# Designing a minibinder for a STAS domain-containing protein

The target is a STAS domain-containing protein from a Planctomycetota bacterium.

Target sequence: MKGFEVAKSDDALYVRVHGLGSMTSAPALEAFVDHELQTGGVRQLVLDLAECSGVDSTFMGTLLGINNRLSDQGEGAGVALVNVDDHARKQLSSVGLDAFLTLVEGETRLPKKLRLTPLPAKPVGDRERLKLMLKAHKDLVAADERNRAKFGLFLEAIVAELGE

Starting binder: MDDADDANSKRSRAFYEALRRVFEQLVEQLQARDPDASDPEVREKIAREMSGFIYEVGKFLRNGALPPRLVRRLLEHAARRILR

A model of the two together, with the target as the first chain:
């Protein structure tokens, strides 16, 4: 199965990632988080990566953006990742995200009382896709300047395409 | 390294080499239109800067995040940026 299963319990959102966490999946995650933040009381996003095959830079930048929004709510608020394997940890570290997100050590089971339900995919058009990629990569560069060398040309190409 | 990982690595390398070749053809086409852009030092700068860009764009193409038509346009913008 690809995509997300989600639940809300107390002040946390729980998301189980199946397959690749990517630009293709990021719009659904953002919409879910936006909706739940409007209800108030959300302080944490917990991502379970046990079934995750990897993450791309757009998804990582999306997580960083969500973390920044949650962190504004006070101490202890933010994004936590559980069941992060060595592959995913290396990907996260490659863009410096391990300094911002909480990577929980050891194996973690989600609370059994959670009723995880599939989150529908949210297809987006080309322009919205590029805007999301732009925002995600700007956030990565803002968090760690070393990412400018890695993504600068990509950012400039997206800006040029959007200005057409 | 597992056998499956090794086979995936060989296919992945071939994919990125093919994508790099497409980009190089675009650069050559642009250089043919602007003789000042054919400076050998510019070509070497292009080679150094392109590997990271090709790798990142290629990952999005392979995972379906960017359709081929957008990848082509991004490659064209990147080529123009490097030649300037």
């Amino acid at each position: 199965m690809k995509g997300f299963e989600v639940a809300k319990s107390d002040d946390a959102l729980y998301v189980r990632v199946h397959g690749l966490g990517s630009m293709t999946s990021a719009p659904a995650l953002e919409a879910f988080v936006d909706h739940e933040l409007q209800t108030g009381g959300v302080r944490q996003l917990v991502l379970d990566l046990a079934e995750c095959s990897g993450v791309d830079s757009t998804f990582m930048g999306t997580l960083l953006g969500i973390n920044n929004r949650l962190s504004d709510q006070g101490e202890g608020a933010g994004v936590a990742l559980v069941n992060v394997d060595d592959h995913a940890r290396k990907q996260l570290s490659s863009v410096g995200l391990d300094a911002f997100l909480t990577l929980v050590e050891g194996e973690t089971r989600l609370p059994k009382k959670l009723r995880l339900t599939p989150l529908p995919a949210k297809p987006v058009g080309d322009r919205e896709r590029l805007k999301l990629m732009l925002k995600a990569h700007k956030d990565l560069v803002a968090a760690d300047e070393r990412n400018r060398a890695k993504f600068g040309l990509f950012l400039e190409a997206i800006v040029a395409e959007l200005g057409e | 390294m597992d056998d499956a990982d090794d086979a995936n690595s060989k296919r992945s390398r071939a994919f990125y080499e093919a994508l790099r070749r497409v980009f190089e053809q675009l650069v050559e086409q642009l250089q043919a239109r602007d003789p000042d852009a054919s400076d050998p030092e510019v070509r070497e700068k292009i080679a150094r800067e392109m590997s990271g860009f090709i790798y990142e764009v290629g990952k999005f193409l392979r995972n379906g995040a960017l359709p081929p038509r957008l990848v082509r346009r991004l490659l064209e913008h990147a080529a123009r940026r490097i030649l300037r």

All structures and binding changes here are computed predictions, not measurements.

## Binder helices 2 and 3

Q: How does mutating binder Asn63 to Glu stack up against the starting design?

A: It is predicted to come out ahead and becomes the incumbent. Glu63 still touches target Leu20 but replaces a hydrogen bond to target Asp56 with a close approach of like charges, normally unfavorable. The gain may come from elsewhere, as binder Glu56 now hydrogen-bonds to target Ser57.

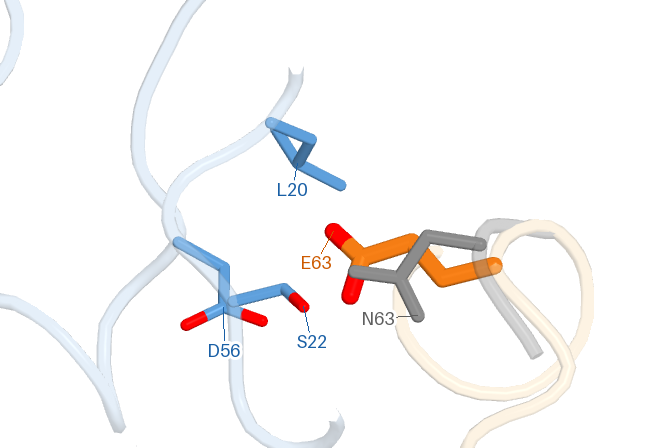
Asn63 to Glu near target Leu20, Ser22 and Asp56, with the old side chain gray, the new one orange and target residues blue. Dashes in these pictures mark polar contacts in a single prediction; the description keeps to bonds found in a majority of the models.

Q: Does a variant with Pro40 to Arg, His77 to Lys and Arg81 to Val at least match the incumbent?

A: Yes, it surpasses it in predicted binding, and all three mutations carry forward. Positively charged Lys77 turns a hydrogen bond with target Glu161 into a salt bridge. Val81 gives up a salt bridge to target Glu156 but adds hydrophobic contact with Leu153. Position 40 makes no lasting contact either way. No mutation can be credited alone.

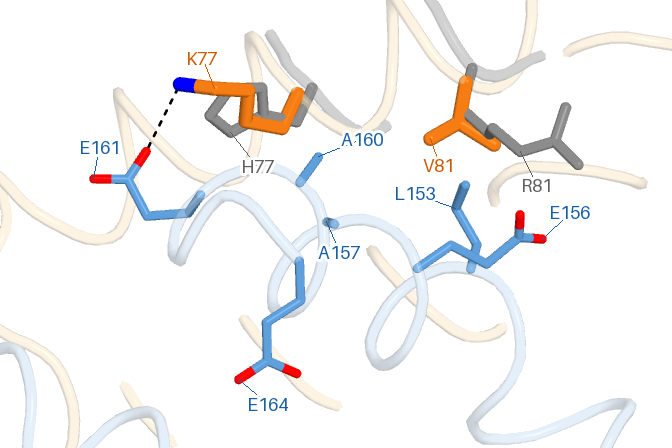
His77 to Lys and Arg81 to Val near target Leu153, Glu156 and Glu161.

Q: How does the Phe60 to Tyr variant bind compared with the incumbent?

A: About as tightly, by prediction, so Phe60 stays. Tyrosine keeps target Met133 and Phe154, loses His137 and hydrogen-bonds to Ser57 and Thr58. Those bonds may only repay the cost of burying a hydroxyl.

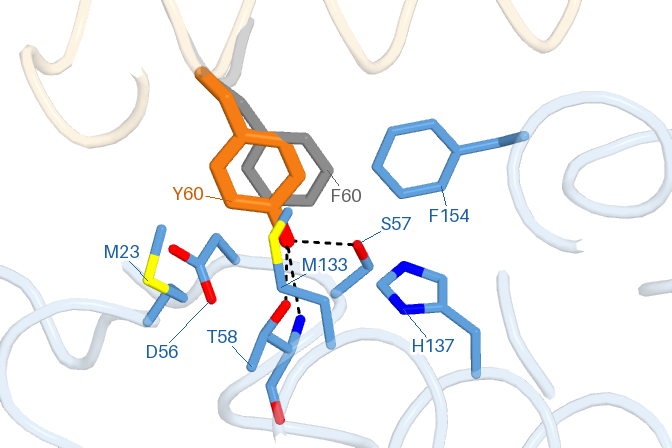
Phe60 to Tyr among target Ser57, Thr58, Met133, His137 and Phe154.

Q: Where do Met50 to Tyr, Glu56 to Leu and Leu70 to Lys together place the binder?

A: Far behind the incumbent in predicted binding. The binder docks differently: Tyr50 has no stable contact, Leu56 meets target Phe154 instead of Phe151, and position 70 leaves target Asp126 and Leu130 for Ala160. A charge may suit Leu70's partly hydrophobic site poorly, though it is not tested alone.

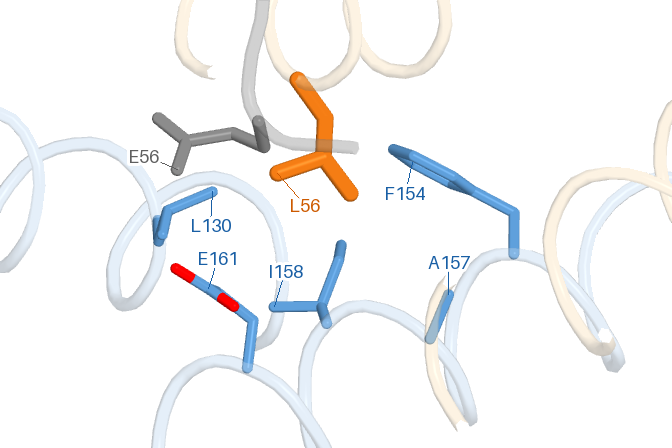
Glu56 to Leu, with the old binder laid onto the new pose and target Leu130, Phe154 and Ile158 drawn.

## The binder's connecting loop and surrounding helices

Q: Is a variant with Leu66 to Phe, Pro67 to Leu and Leu74 to Ile at least the incumbent's equal?

A: No, predicted binding falls far short, and no reliable docking emerges. The original residues touch target Met133, Arg129 and the Leu130/Ile158 patch, respectively. Losing proline's rigidity or reshaping either leucine could spoil the fit.

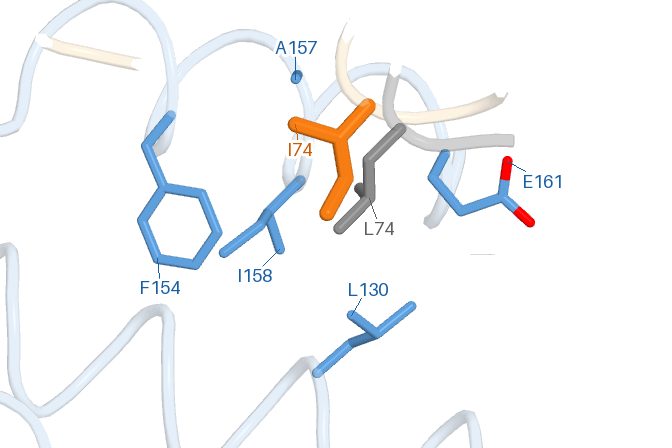
Leu74 to Ile near target Leu130, Ala157 and Ile158, with the variant laid onto the earlier design's pose.

Q: What does Ala14 to Glu do to binding?

A: The variant is expected to bind much as the incumbent does, and is not kept. Neither side chain on helix 1 holds a target contact, which probably explains the indifference.

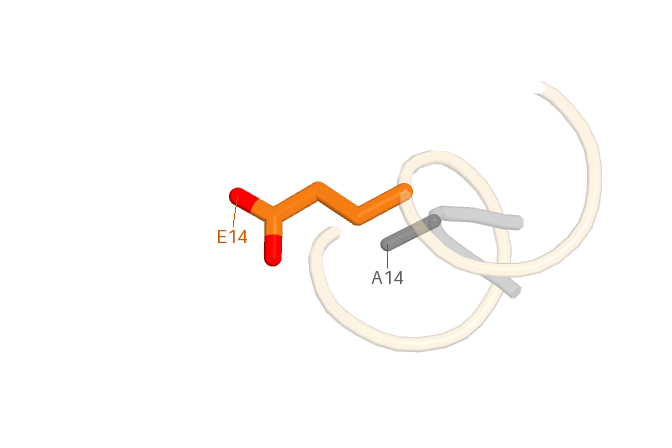
Ala14 to Glu, with no target residue close enough to draw.

Q: How does Glu49 to Pro measure up?

A: It is roughly level in the predictions, so Glu49 stays. Proline rests against target Leu153, which glutamate only grazes. Proline can strain a helix, perhaps offsetting the added contact.

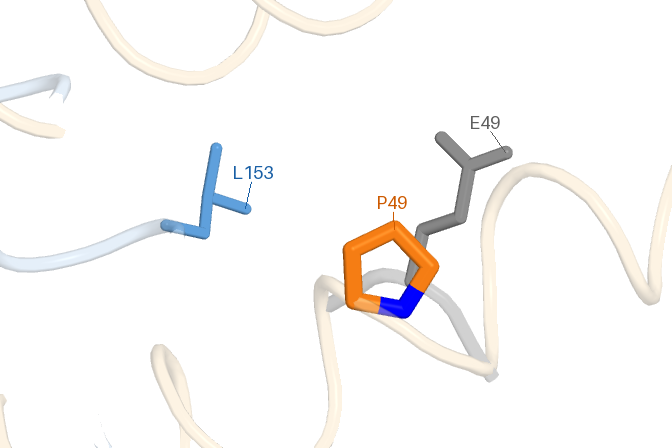
Glu49 to Pro beside target Leu153.

Q: Does combining Phe53 to Leu, Phe60 to Trp and Arg73 to Phe meet the incumbent's standard?

A: No, it is predicted to be far weaker, with no trustworthy placement on the target. The mutations alter both rings lying against target Phe154 and remove the charge that pairs binder Arg73 with target Glu161. Any of these could be responsible.

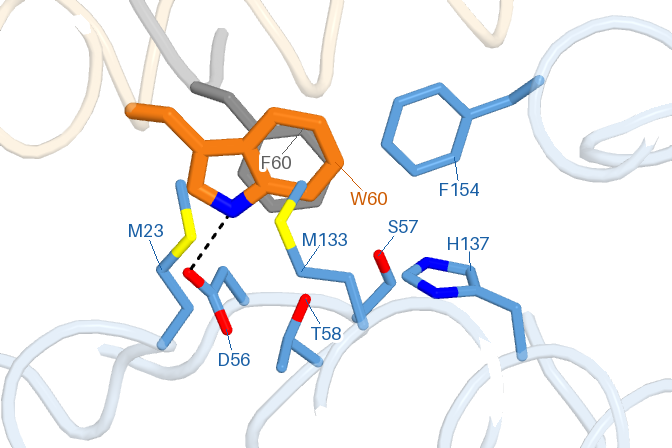
Phe60 to Trp with target Met133, His137 and Phe154.

Q: How tightly does a variant with Leu66 to Trp, Ala78 to Val and Ile82 to Leu bind?

A: Far more weakly than the incumbent, by prediction. Positions 78 and 82 still touch target Leu153, while Trp66 reaches beyond target Met133 to Met23, Phe154 and Asp56. The binder shifts, and its Phe53, Val57 and Phe60 each lose a hydrophobic partner. Added bulk may push helix 2 out of place.

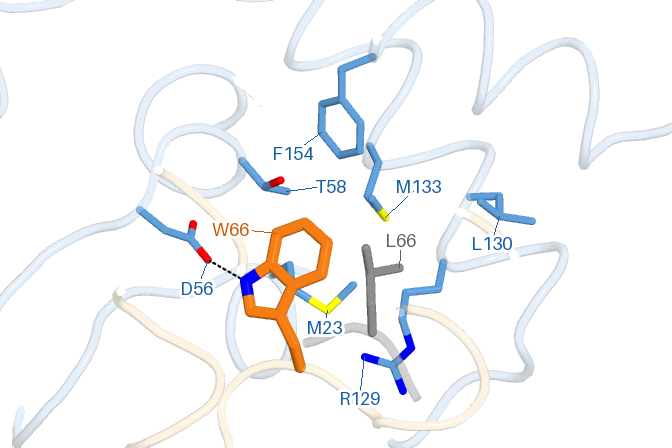
Leu66 to Trp among target Met23, Asp56, Met133 and Phe154.

Q: How does a variant with Met50 to Ile, Glu56 to Thr and Ala65 to Met compare?

A: Predicted binding is about level, and the incumbent stays. Ile50 meets target Leu153 more fully, and Thr56 adds Phe154 and a hydrogen bond to the backbone of target Lys150. Met65 adds target Ser22 and keeps its backbone bond to Arg129. Losses at binder Glu63 and Pro67 may cancel these additions.

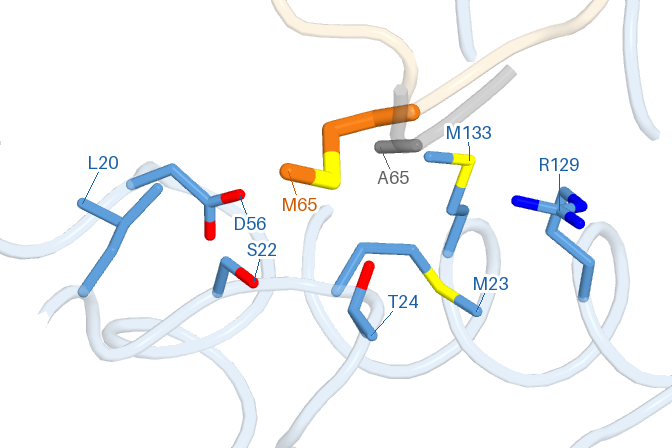
Ala65 to Met near target Ser22, Met23 and Arg129.

## Along binder helix 3

Q: Can a variant with Leu70 to Ala, Lys77 to Arg and Ile82 to Val equal the incumbent?

A: No, it falls far short in the predictions. Arg77 keeps the salt bridge to target Glu161 and adds one to Glu164, and Val82 still touches target Leu153. Ala70, however, loses target Asp126 and Leu130. That lost packing is a plausible but unisolated cause.

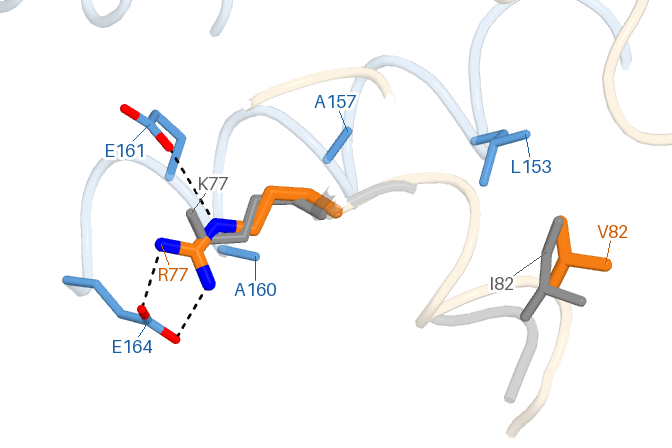
Lys77 to Arg and Ile82 to Val near target Leu153, Glu161 and Glu164.

Q: How does Lys77 to Thr alone affect binding?

A: The variant is predicted to bind far more weakly. Threonine retains target Ala157, loses Ala160 and offers Glu161 a hydrogen bond in place of a salt bridge. Binder Phe60 also loses target Met133 and His137. Reach and positive charge both appear useful at 77.

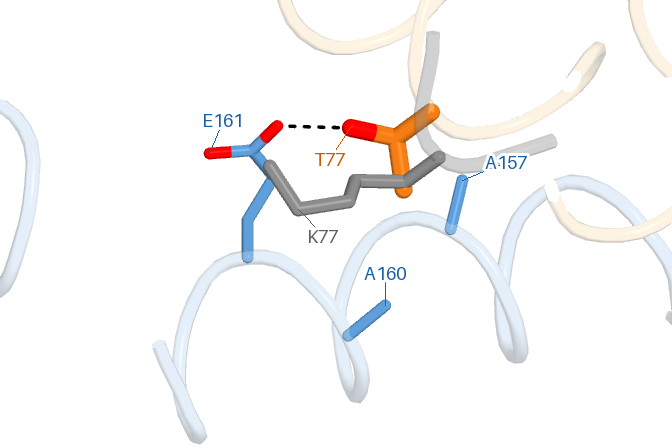
Lys77 to Thr beside target Ala157, Ala160 and Glu161.

Q: Where does Arg84 to Ser stand against the incumbent?

A: Roughly level in modelled binding, so Arg84 stays. Serine gives up the salt bridge to target Glu156. At the chain's tip, that pairing is probably too mobile and exposed to contribute much.

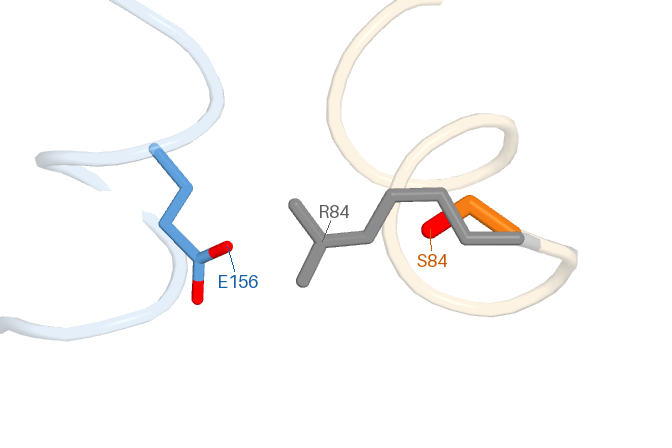
Arg84 to Ser near target Glu156.

## Binder helix 2 and its neighbors

Q: Does a variant with Met50 to Leu, Glu63 to Tyr and Val81 to Arg clear the incumbent's bar?

A: No, its predicted binding is far weaker. Leu50, like methionine, only brushes target Leu153. Tyr63 keeps target Leu20 but leaves Asp56, and Arg81 restores the salt bridge to target Glu156. Binder Phe53 and Phe60 lose target Leu153 and His137, respectively, which may outweigh the restored bridge.

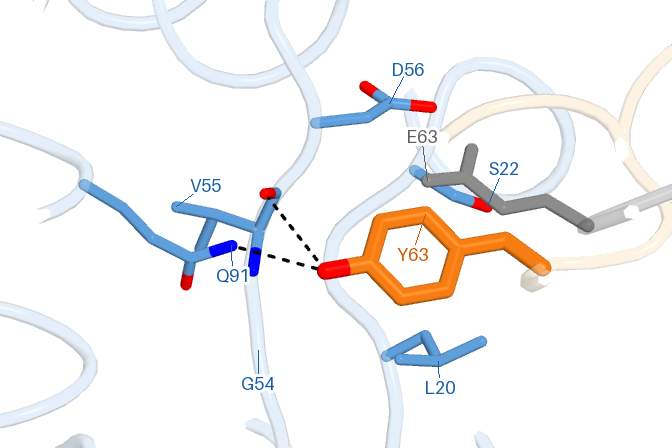
Glu63 to Tyr near target Leu20, Ser22 and Asp56.

Q: How does the Phe53 to Trp variant bind relative to the incumbent?

A: It is expected to bind far more weakly. Phenylalanine contacts target Leu153 and Phe154, whereas tryptophan keeps only Phe154. The larger ring probably cannot settle against both.

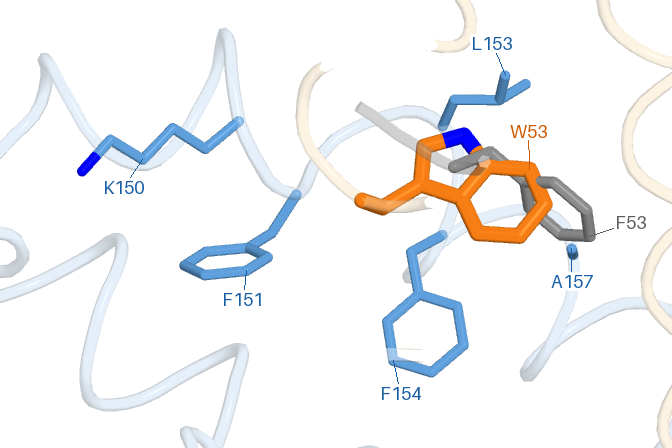
Phe53 to Trp near target Phe151, Leu153 and Phe154.

Q: How do Gly64 to Arg, Pro67 to Asp and Ile82 to Thr fare together?

A: They fall far behind in predicted binding. Arg64 loses glycine's faint contacts with target Thr24 and Arg129. Asp67 leaves target Arg129 and brings negative charge near Asp126, while polar Thr82 scarcely reaches target Leu153. Repulsion, an altered loop and thinner packing could each contribute.

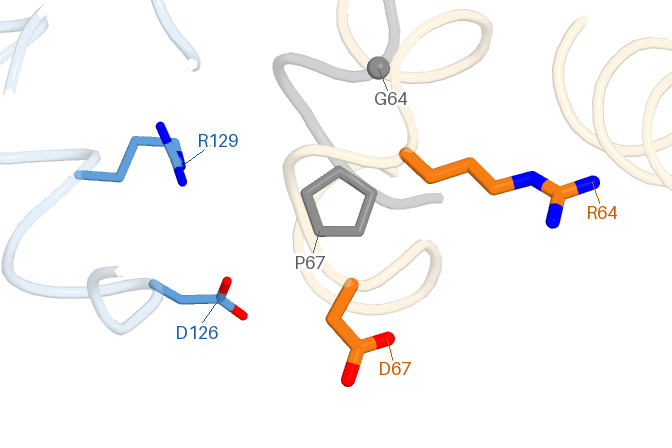
Pro67 to Asp and Gly64 to Arg near target Asp126 and Arg129.

## What this target wants

The best design carries Pro40 to Arg, Asn63 to Glu, His77 to Lys and Arg81 to Val. It is predicted to bind far better than the start, with a confidently modelled interface.

Final binder: MDDADDANSKRSRAFYEALRRVFEQLVEQLQARDPDASDREVREKIAREMSGFIYEVGKFLREGALPPRLVRRLLEKAARVILR

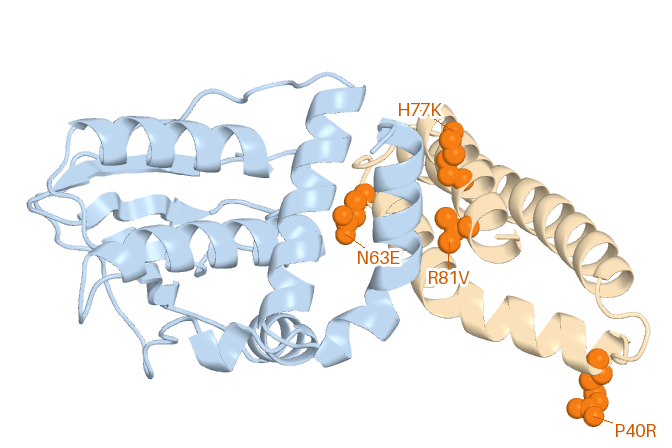
The final complex, with the target pale blue, the binder pale orange and side chains that differ from the start as orange spheres.

The predictions favor a closely fitted hydrophobic core. Binder Phe53, Val57 and Phe60 cover target Phe154, with Phe preferred over Trp at 53 and Tyr tolerated at 60. Binder Leu66, Leu70 and Leu74 meet target Met133, Leu130 and Ile158, while binder Ala78, Val81 and Ile82 cover target Leu153. Evidence for these helix 3 and loop residues comes only from combined mutations.

Around that core, the predictions favor a long, positive side chain at binder 77, facing target Glu161. Binder Arg73 shares that partner, and binder Arg69 pairs with target Asp126. Glu is preferred to Asn at binder 63, despite the nearby target Asp56, while binder positions 14, 49 and 84 tolerate the changes tried.

The predictions argue against enlarging Phe53 or shortening Lys77. Less certainly, they disfavor bulk at 66, losing Leu70 and placing an acid at 67. Extra hydrogen bonds or salt bridges do not appear to make up for disturbed hydrophobic packing.